The target is the response regulator Rcp1 from Bacteroidota.

Target sequence: MILVKKPINILVAEDDDDDKLLIIKAFQKTLPKENVICVEDGEALLHYLNRVAPYDAIDQFPIPDIILLDLNMPKKDGRAALAEIKSHDDFKKIPVIIFTTSNLKDDIEVTYKMGSNSFITKPGSFEGLVKVAKEIENYWSNTVKLPA

Starting minibinder sequence: SNFSREEMKERTIKFLDENYGEMLKIREEYGDDPDKATDVFLELAKDFLDEFSPHQAGIVQFFLIESFDNLLKNGASKEEVIQYFEKLMKEFYQ

The predicted pose of the binder on its target:
């Protein structure tokens, strides 16, 4: 048995209230509630990373180990947010997993070219969300090494 | 189809009421393997879930899985299963 590790911190950028709640509930099957934080759009995502209020309380809003990023969001869409993250000296190290309803070839190709770690089409069922959440948690907690 | 929240609630209560006995049989047979019990339960619920639009089916599936998981873990009367679902729905849409 591998020794218990500190749970990873996942930051989810998702604008749909229903999807946010379902994603949170899916990850609660494998992670403590406090380890999954959702923001509503790309602007909020960048404010979180830059520690702009209200995200300046690091105990409440931990530095994420990985980012799950939807592409279609208001204010600042996911492609623009990805570009800013991957051009930033401090944030480009954080793996960005695209997590979106799109399965368009262009979206897949463009986001990989822009430096996303991976591209996952959101499952259409809660059971599917739970399975993906467990796969993500297991891979990033137990299989890979993350930068500090 | 997209149903109103009240229609979604009424249809789900009816499903739970009509299928509580089968849910207990699944718990008795598969209760030591919650993942398999849930798979069997979702097969029971397949035609019901197909009545909803894809978006609503995902939400209803969440309600069904959590209600069944509570039954697996804690036991519950039919009335308690339905009350638990109503609590979940209230919290989801609060």
């Amino acid at each position: 048995m591998i020794l218990v590790k500190k749970p990873i911190n996942i930051l989810v950028a998702e604008d749909d209230d229903d999807d946010k709640l379902l994603i949170i509930k899916a990850f609660q099957k494998t992670l403590p509630k406090e380890n999954v934080i959702c923001v509503e759009d790309g602007e909020a995502l960048l404010h979180y990373l830059n520690r702009v209020a209200p995200y300046d309380a690091i105990d409440q809003f931990p530095i994420p180990d990985i980012i799950l990023l939807d592409l279609n969001m208001p204010k600042k869409d996911g492609r623009a947010a990805l570009a800013e993250i991957k051009s930033h000296d401090d944030f480009k190290k954080i793996p960005v997993i695209i997590f979106t309803t799109s399965n368009l070839k262009d979206d897949i190709e463009v986001t990989y070219k822009m430096g996303s770690n991976s591209f996952i089409t959101k499952p259409g069922s809660f059971e599917g969300l739970v399975k993906v959440a467990k796969e993500i948690e297991n891979y990033w907690s137990n299989t890979v090494k993350l930068p500090a | 189809s997209n149903f109103s929240r009240e229609e979604m609630k009424e249809r789900t209560i009816k499903f739970l009421d009509e299928n509580y006995g089968e849910m207990l049989k699944i718990r008795e047979e598969y209760g030591d393997d919650p993942d398999k019990a849930t798979d069997v339960f979702l097969e029971l619920a397949k035609d019901f879930l197909d009545e909803f639009s894809p978006h609503q089916a995902g939400i209803v599936q969440f309600f069904l899985i959590e209600s069944f998981d509570n039954l697996l873990k804690n036991g519950a009367s039919k009335e308690e299963v339905i009350q638990y679902f109503e609590k979940l729905m209230k919290e989801f849409y609060q």

Every structure and every effect on binding we discuss is computed rather than measured.

## Candidate 1: F62I

We begin with F62I, in the binder's third helix, where Phe62 rests against the target's Leu22, Lys25 and Phe126. The predicted effect is neutral, so the starting design remains our template, the best design so far. Ile62 keeps those partners and adds the target's Leu21, while the pose shifts and hydrogen bonds rearrange elsewhere. Gains and losses may simply cancel.

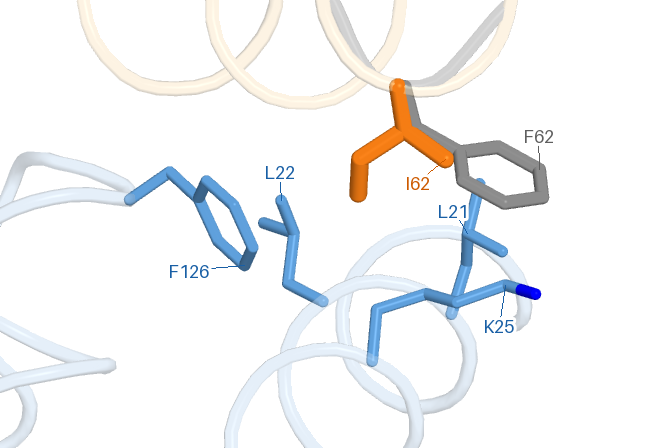
F62I, with the old binder laid onto the new pose, shows the old side chain in gray, the new in orange and target Leu21, Leu22, Lys25 and Phe126 in blue. Here and below, any dashes link polar atoms that lie close in one sampled model; the discussion ignores those that don't recur across predictions.

## Candidate 2: D35W, L42H, Q61F

In the binder's second helix, Asp35 has no steady partner and Leu42 leans on target Glu127. In the third, Gln61 hydrogen-bonds to the backbone of target Phe126 and Glu127. Substituting them together has a strongly negative predicted effect. The binder cannot be placed reliably, so contacts offer no explanation, although phenylalanine's side chain could not make glutamine's hydrogen bonds.

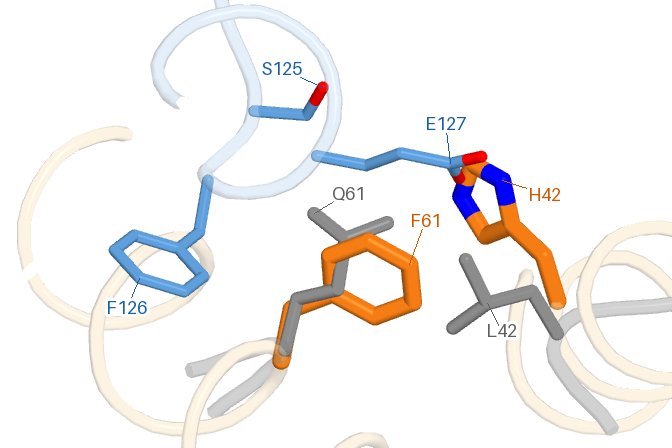
Q61F and L42H beside target Ser125, Phe126 and Glu127.

## Candidate 3: L42K, H55K, G58F

Binder Leu42 meets target Glu127, binder His55 hydrogen-bonds to target Asp18, and binder Gly58 grazes target Leu22, Gly124 and Phe126. The prediction for this trio is strongly negative. With no dependable pose, we cannot say which substitution does the harm.

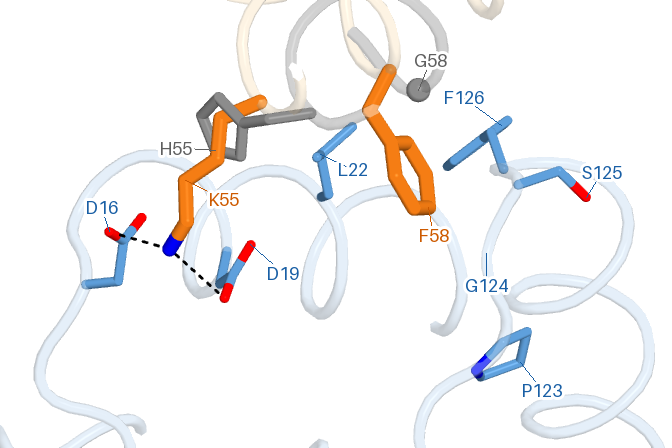
G58F and H55K near target Asp16, Asp19, Leu22 and Pro123 through Phe126.

## Candidate 4: I65V

I65V removes one carbon from a third-helix side chain that lies against target Glu127. The predicted effect is large and negative, and the template stays. The position may need more reach than valine offers, but the pose is too uncertain to tell.

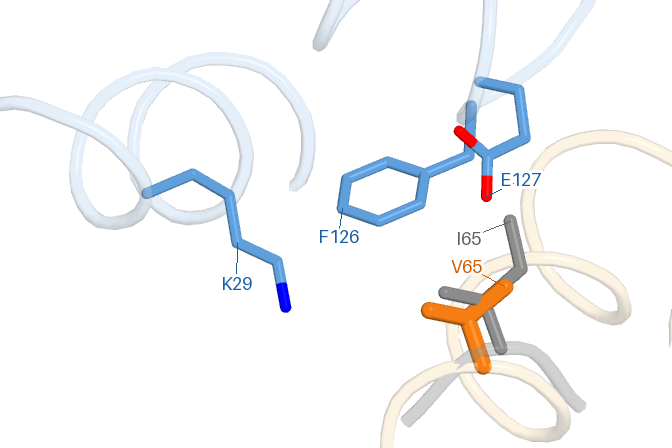
I65V with target Lys29, Phe126 and Glu127.

## Candidate 5: F62Y

F62Y adds a hydroxyl to the ring that meets target Leu22, Lys25 and Phe126. Here the predicted effect is positive, and this candidate becomes the template. Tyr62 has the same partners, so contacts don't explain the gain. Perhaps a ring with a polar tip suits a hydrophobic patch bordered by lysine.

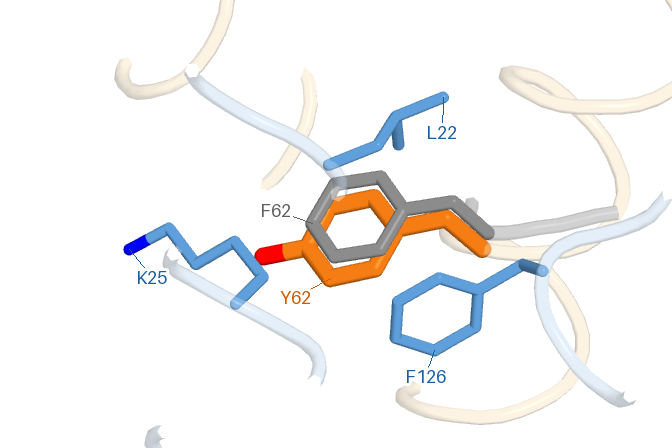
F62Y against target Leu22, Lys25 and Phe126.

## Candidate 6: L42H

Now take L42H alone, replacing the leucine that sits against target Glu127. The prediction comes out negative, so we keep leucine. His42 only brushes the glutamate, suggesting that a flat, polar ring fills this space less well.

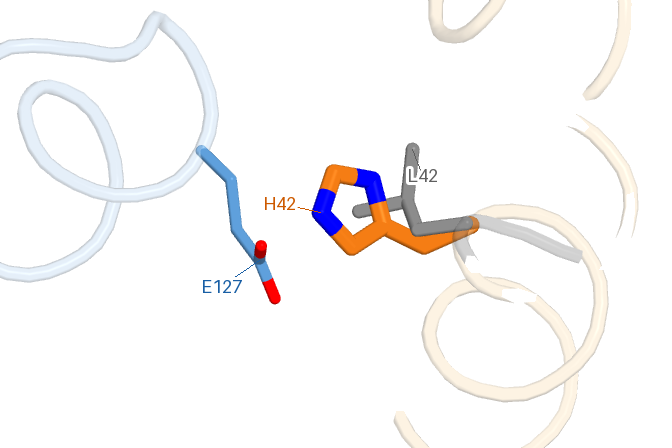
L42H next to target Glu127.

## Candidate 7: H55K, I65Y, F92Y

Binder His55 hydrogen-bonds to target Asp18, and binder Ile65 now contacts target Phe126 and Glu127. Phe92, in the binder's fourth helix, covers target Leu21 and Leu22. Together the substitutions have a positive predicted effect, and all enter the template.

Lys55 forms a salt bridge with target Asp16, Tyr65 lies against target Phe126 and Val130, and Tyr92 now supplies a hydrogen bond to target Asp18. Elsewhere, binder Asp35 pairs with target Lys134, though binder Lys73 approaches the like-charged target Lys29. A better match to the acidic patch may help, but no substitution can claim the credit alone.

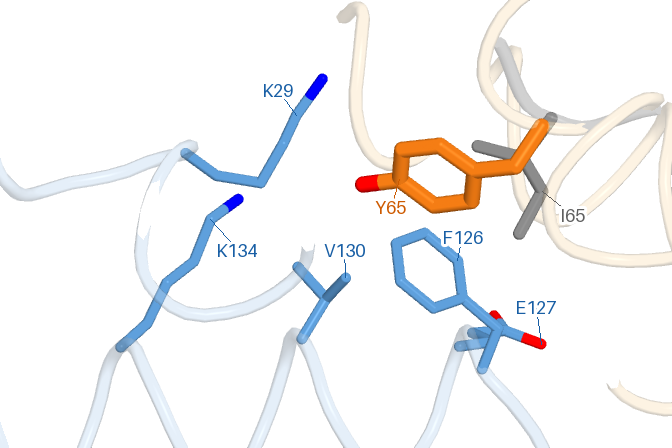
I65Y among target Lys29, Phe126, Glu127, Val130 and Lys134.

## Candidate 8: Q61N, E66D, D69W

Binder Gln61 holds the target backbone at Phe126 and Glu127, while binder Glu66 and Asp69 form salt bridges with target Lys29. The combined predicted effect is negative. Asp66 preserves its bridge, but Trp69 finds no steady partner, and Asn61 gives up the backbone bonding pattern, though it still hydrogen-bonds to Glu127. The bridge to target Lys134 also goes. These lost polar links probably contribute.

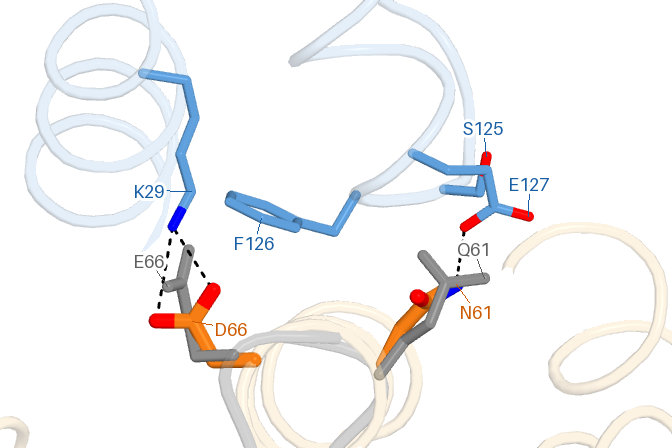
Q61N and E66D with target Lys29, Ser125, Phe126 and Glu127.

## Candidate 9: Y65F

Y65F strips the hydroxyl from the ring touching target Phe126 and Val130. We get a negative predicted effect, and tyrosine stays. Phe65 retains those partners and even adds target Lys29 and Glu127, so lost contacts aren't the explanation. The hydroxyl may be more comfortable in these charged surroundings.

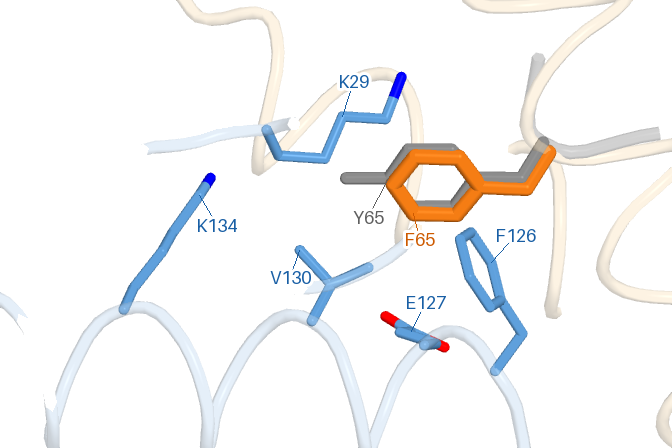
Y65F amid target Lys29, Phe126, Glu127, Val130 and Lys134.

## Candidate 10: G58M

G58M puts a side chain on the third helix where glycine only skims target Leu22 and Phe126. The predicted effect is strongly positive, giving us a new template. Met58 reaches target Leu22, Gly124, Ser125 and Leu129. Binder Gln61 also settles against target Phe126, and binder Tyr92 against target Leu22. Flexible, hydrophobic methionine seems to fill a gap between the target's loop and helices.

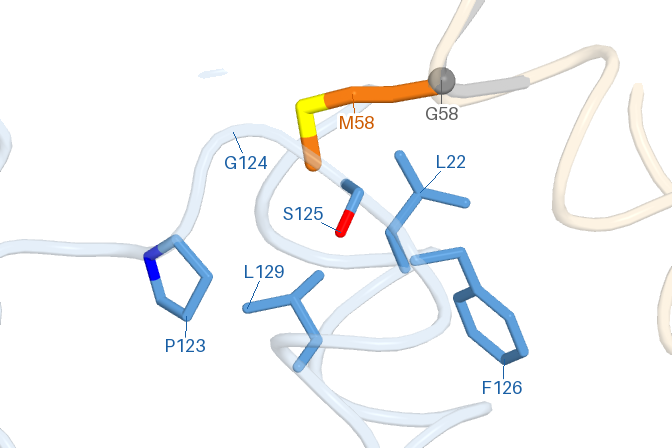
G58M beside target Leu22, Pro123 through Phe126, and Leu129.

## Candidate 11: I59L

I59L exchanges binder Ile59, which rests on target Asp18, for its isomer. The prediction is sharply negative. Leu59 leaves Asp18 and merely grazes target Leu22, which also loses its contact with binder Tyr92. Since size is unchanged, the position of the branch is probably what matters.

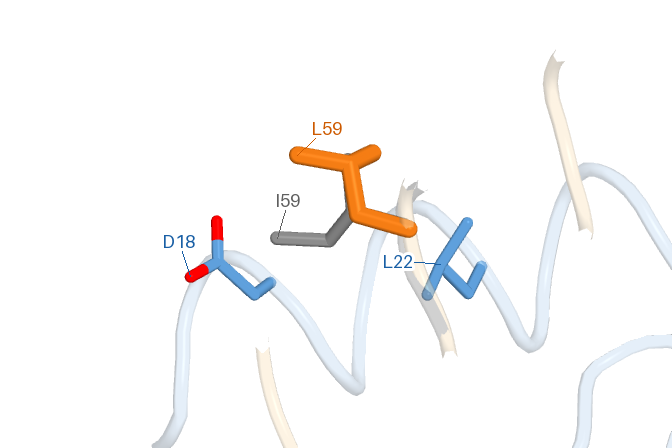
I59L near target Asp18 and Leu22.

## Candidate 12: I59V, Q61G, Y92R

Binder Ile59 and Tyr92 both meet target Asp18, with Tyr92 also covering target Leu21 and Leu22, while binder Gln61 bonds to the target backbone. This set has a strongly negative predicted effect. Val59 still touches Asp18, and Arg92 forms a salt bridge with it but lets go of Leu22. Gly61 loses the backbone hydrogen bonds, a plausible cost that this candidate doesn't isolate.

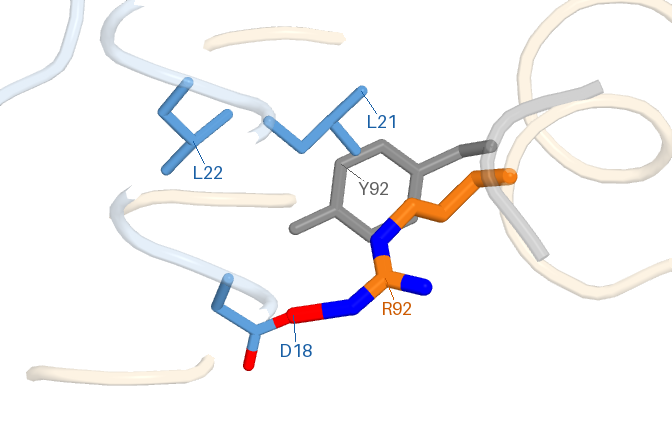
Y92R facing target Asp18, Leu21 and Leu22.

## Candidate 13: Y62Q

Y62Q puts an amide in place of the ring lying across target Leu22, Lys25 and Phe126. The predicted effect is negative by a wide margin. Gln62 keeps Lys25 and Phe126, but both it and binder Tyr92 lose Leu22. Phenylalanine, isoleucine and tyrosine all reach that leucine from here, so hydrophobic bulk appears to be the basic requirement.

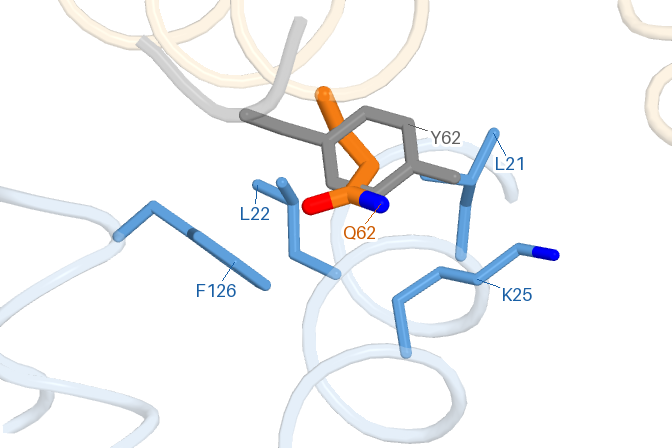
Y62Q with target Leu21, Leu22, Lys25 and Phe126.

## Candidate 14: L42M, Q61E, Y92F

Binder Leu42 touches target Glu127, binder Gln61 bonds to the backbone there, and binder Tyr92 hydrogen-bonds to target Asp18. The net prediction is negative. Met42 keeps its partner, and Glu61 retains the backbone bonds but brings a like charge close to Glu127. Phe92 covers the target leucines without bonding to Asp18. Repulsion, the missing bond or both could be responsible.

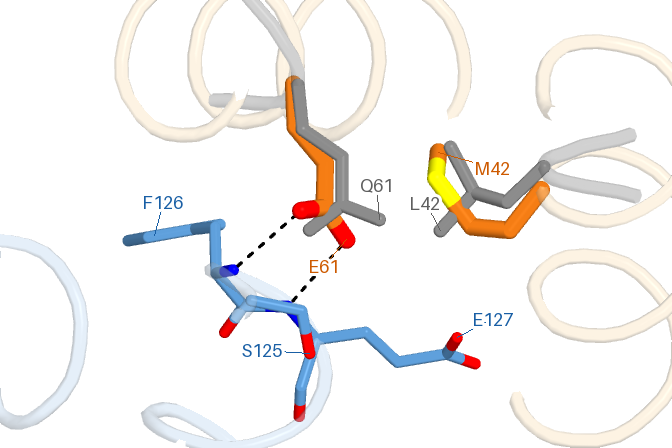
Q61E and L42M alongside target Ser125, Phe126 and Glu127.

## Candidate 15: M58A, Y65N, D69N

Binder Met58 spans target Leu22, Gly124, Ser125 and Leu129, binder Tyr65 meets target Phe126 and Val130, and binder Asp69 pairs with target Lys29. A large negative effect is predicted. Ala58 makes only glancing contact, Asn65 loses Val130, and Asn69 cannot form the salt bridge. Losses in packing and charge pairing likely add up.

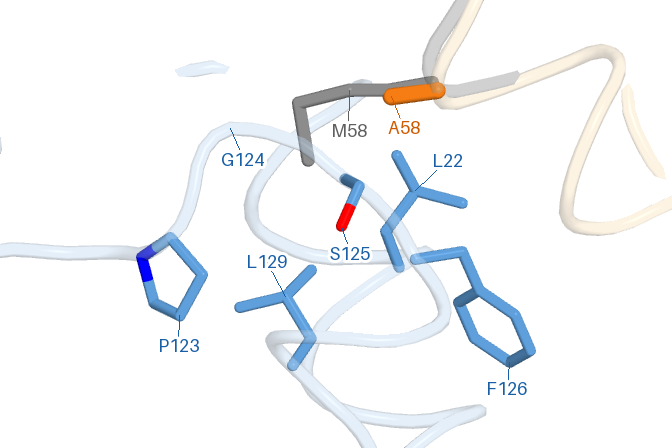
M58A near target Leu22, Pro123 through Phe126, and Leu129.

## Candidate 16: Y65I, M89F, Y92F

Binder Tyr65 contacts target Phe126 and Val130, and binder Tyr92 bonds to target Asp18. Met89, in the binder's fourth helix, has no steady partner. The predicted effect is negative, and the template stands. Ile65 trades Val130 for target Glu127, Phe89 stays unengaged, and Phe92 loses the hydrogen bond. The bridge to target Lys134 disappears too. This fits a preference for the tyrosines, without separating their roles.

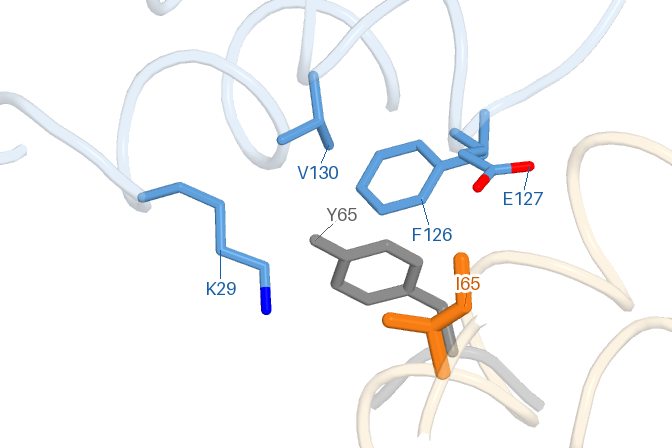
Y65I among target Lys29, Phe126, Glu127 and Val130.

## What Rcp1 wants from a binder

The best design overall carries H55K, G58M, F62Y, I65Y and F92Y. Their predicted effect relative to the start is strongly positive, and the interface is modelled with confidence.

Final sequence: SNFSREEMKERTIKFLDENYGEMLKIREEYGDDPDKATDVFLELAKDFLDEFSPKQAMIVQYFLYESFDNLLKNGASKEEVIQYFEKLMKEYYQ

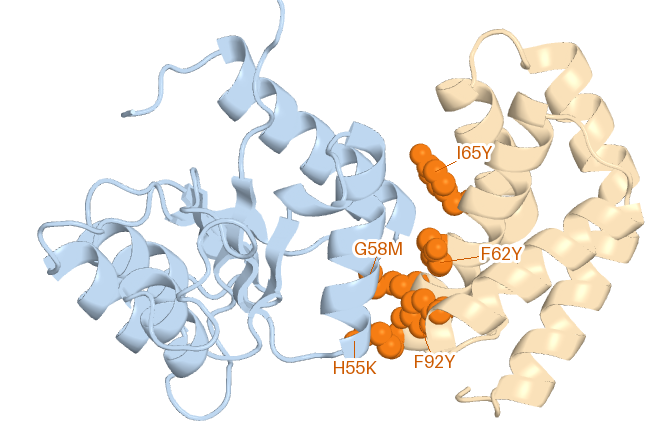
The final complex, with the target in pale blue, the binder in pale orange and side chains that differ from the start as orange spheres.

The predictions favor a binder whose third helix covers the hydrophobic surface around target Leu22 and Phe126. On the binder, that means long, flexible methionine at 58, isoleucine's branching at 59, and tyrosines at 62 and 65, with Leu42 supporting from the second helix.

Around that core, they favor matched polar groups, although this evidence comes from combined substitutions. Binder Gln61 offers a neutral amide to the target backbone, and binder Lys55 and Tyr92 serve the acidic patch of target Asp16, Asp18 and Asp19. Binder Glu66 and Asp69 pair with target Lys29, and binder Asp35 with target Lys134.

They disfavor histidine at binder position 42, leucine at 59, glutamine at 62, and valine or phenylalanine at 65. More tentatively, they argue against shrinking 58, shortening or charging 61, and giving up the tyrosine at 92.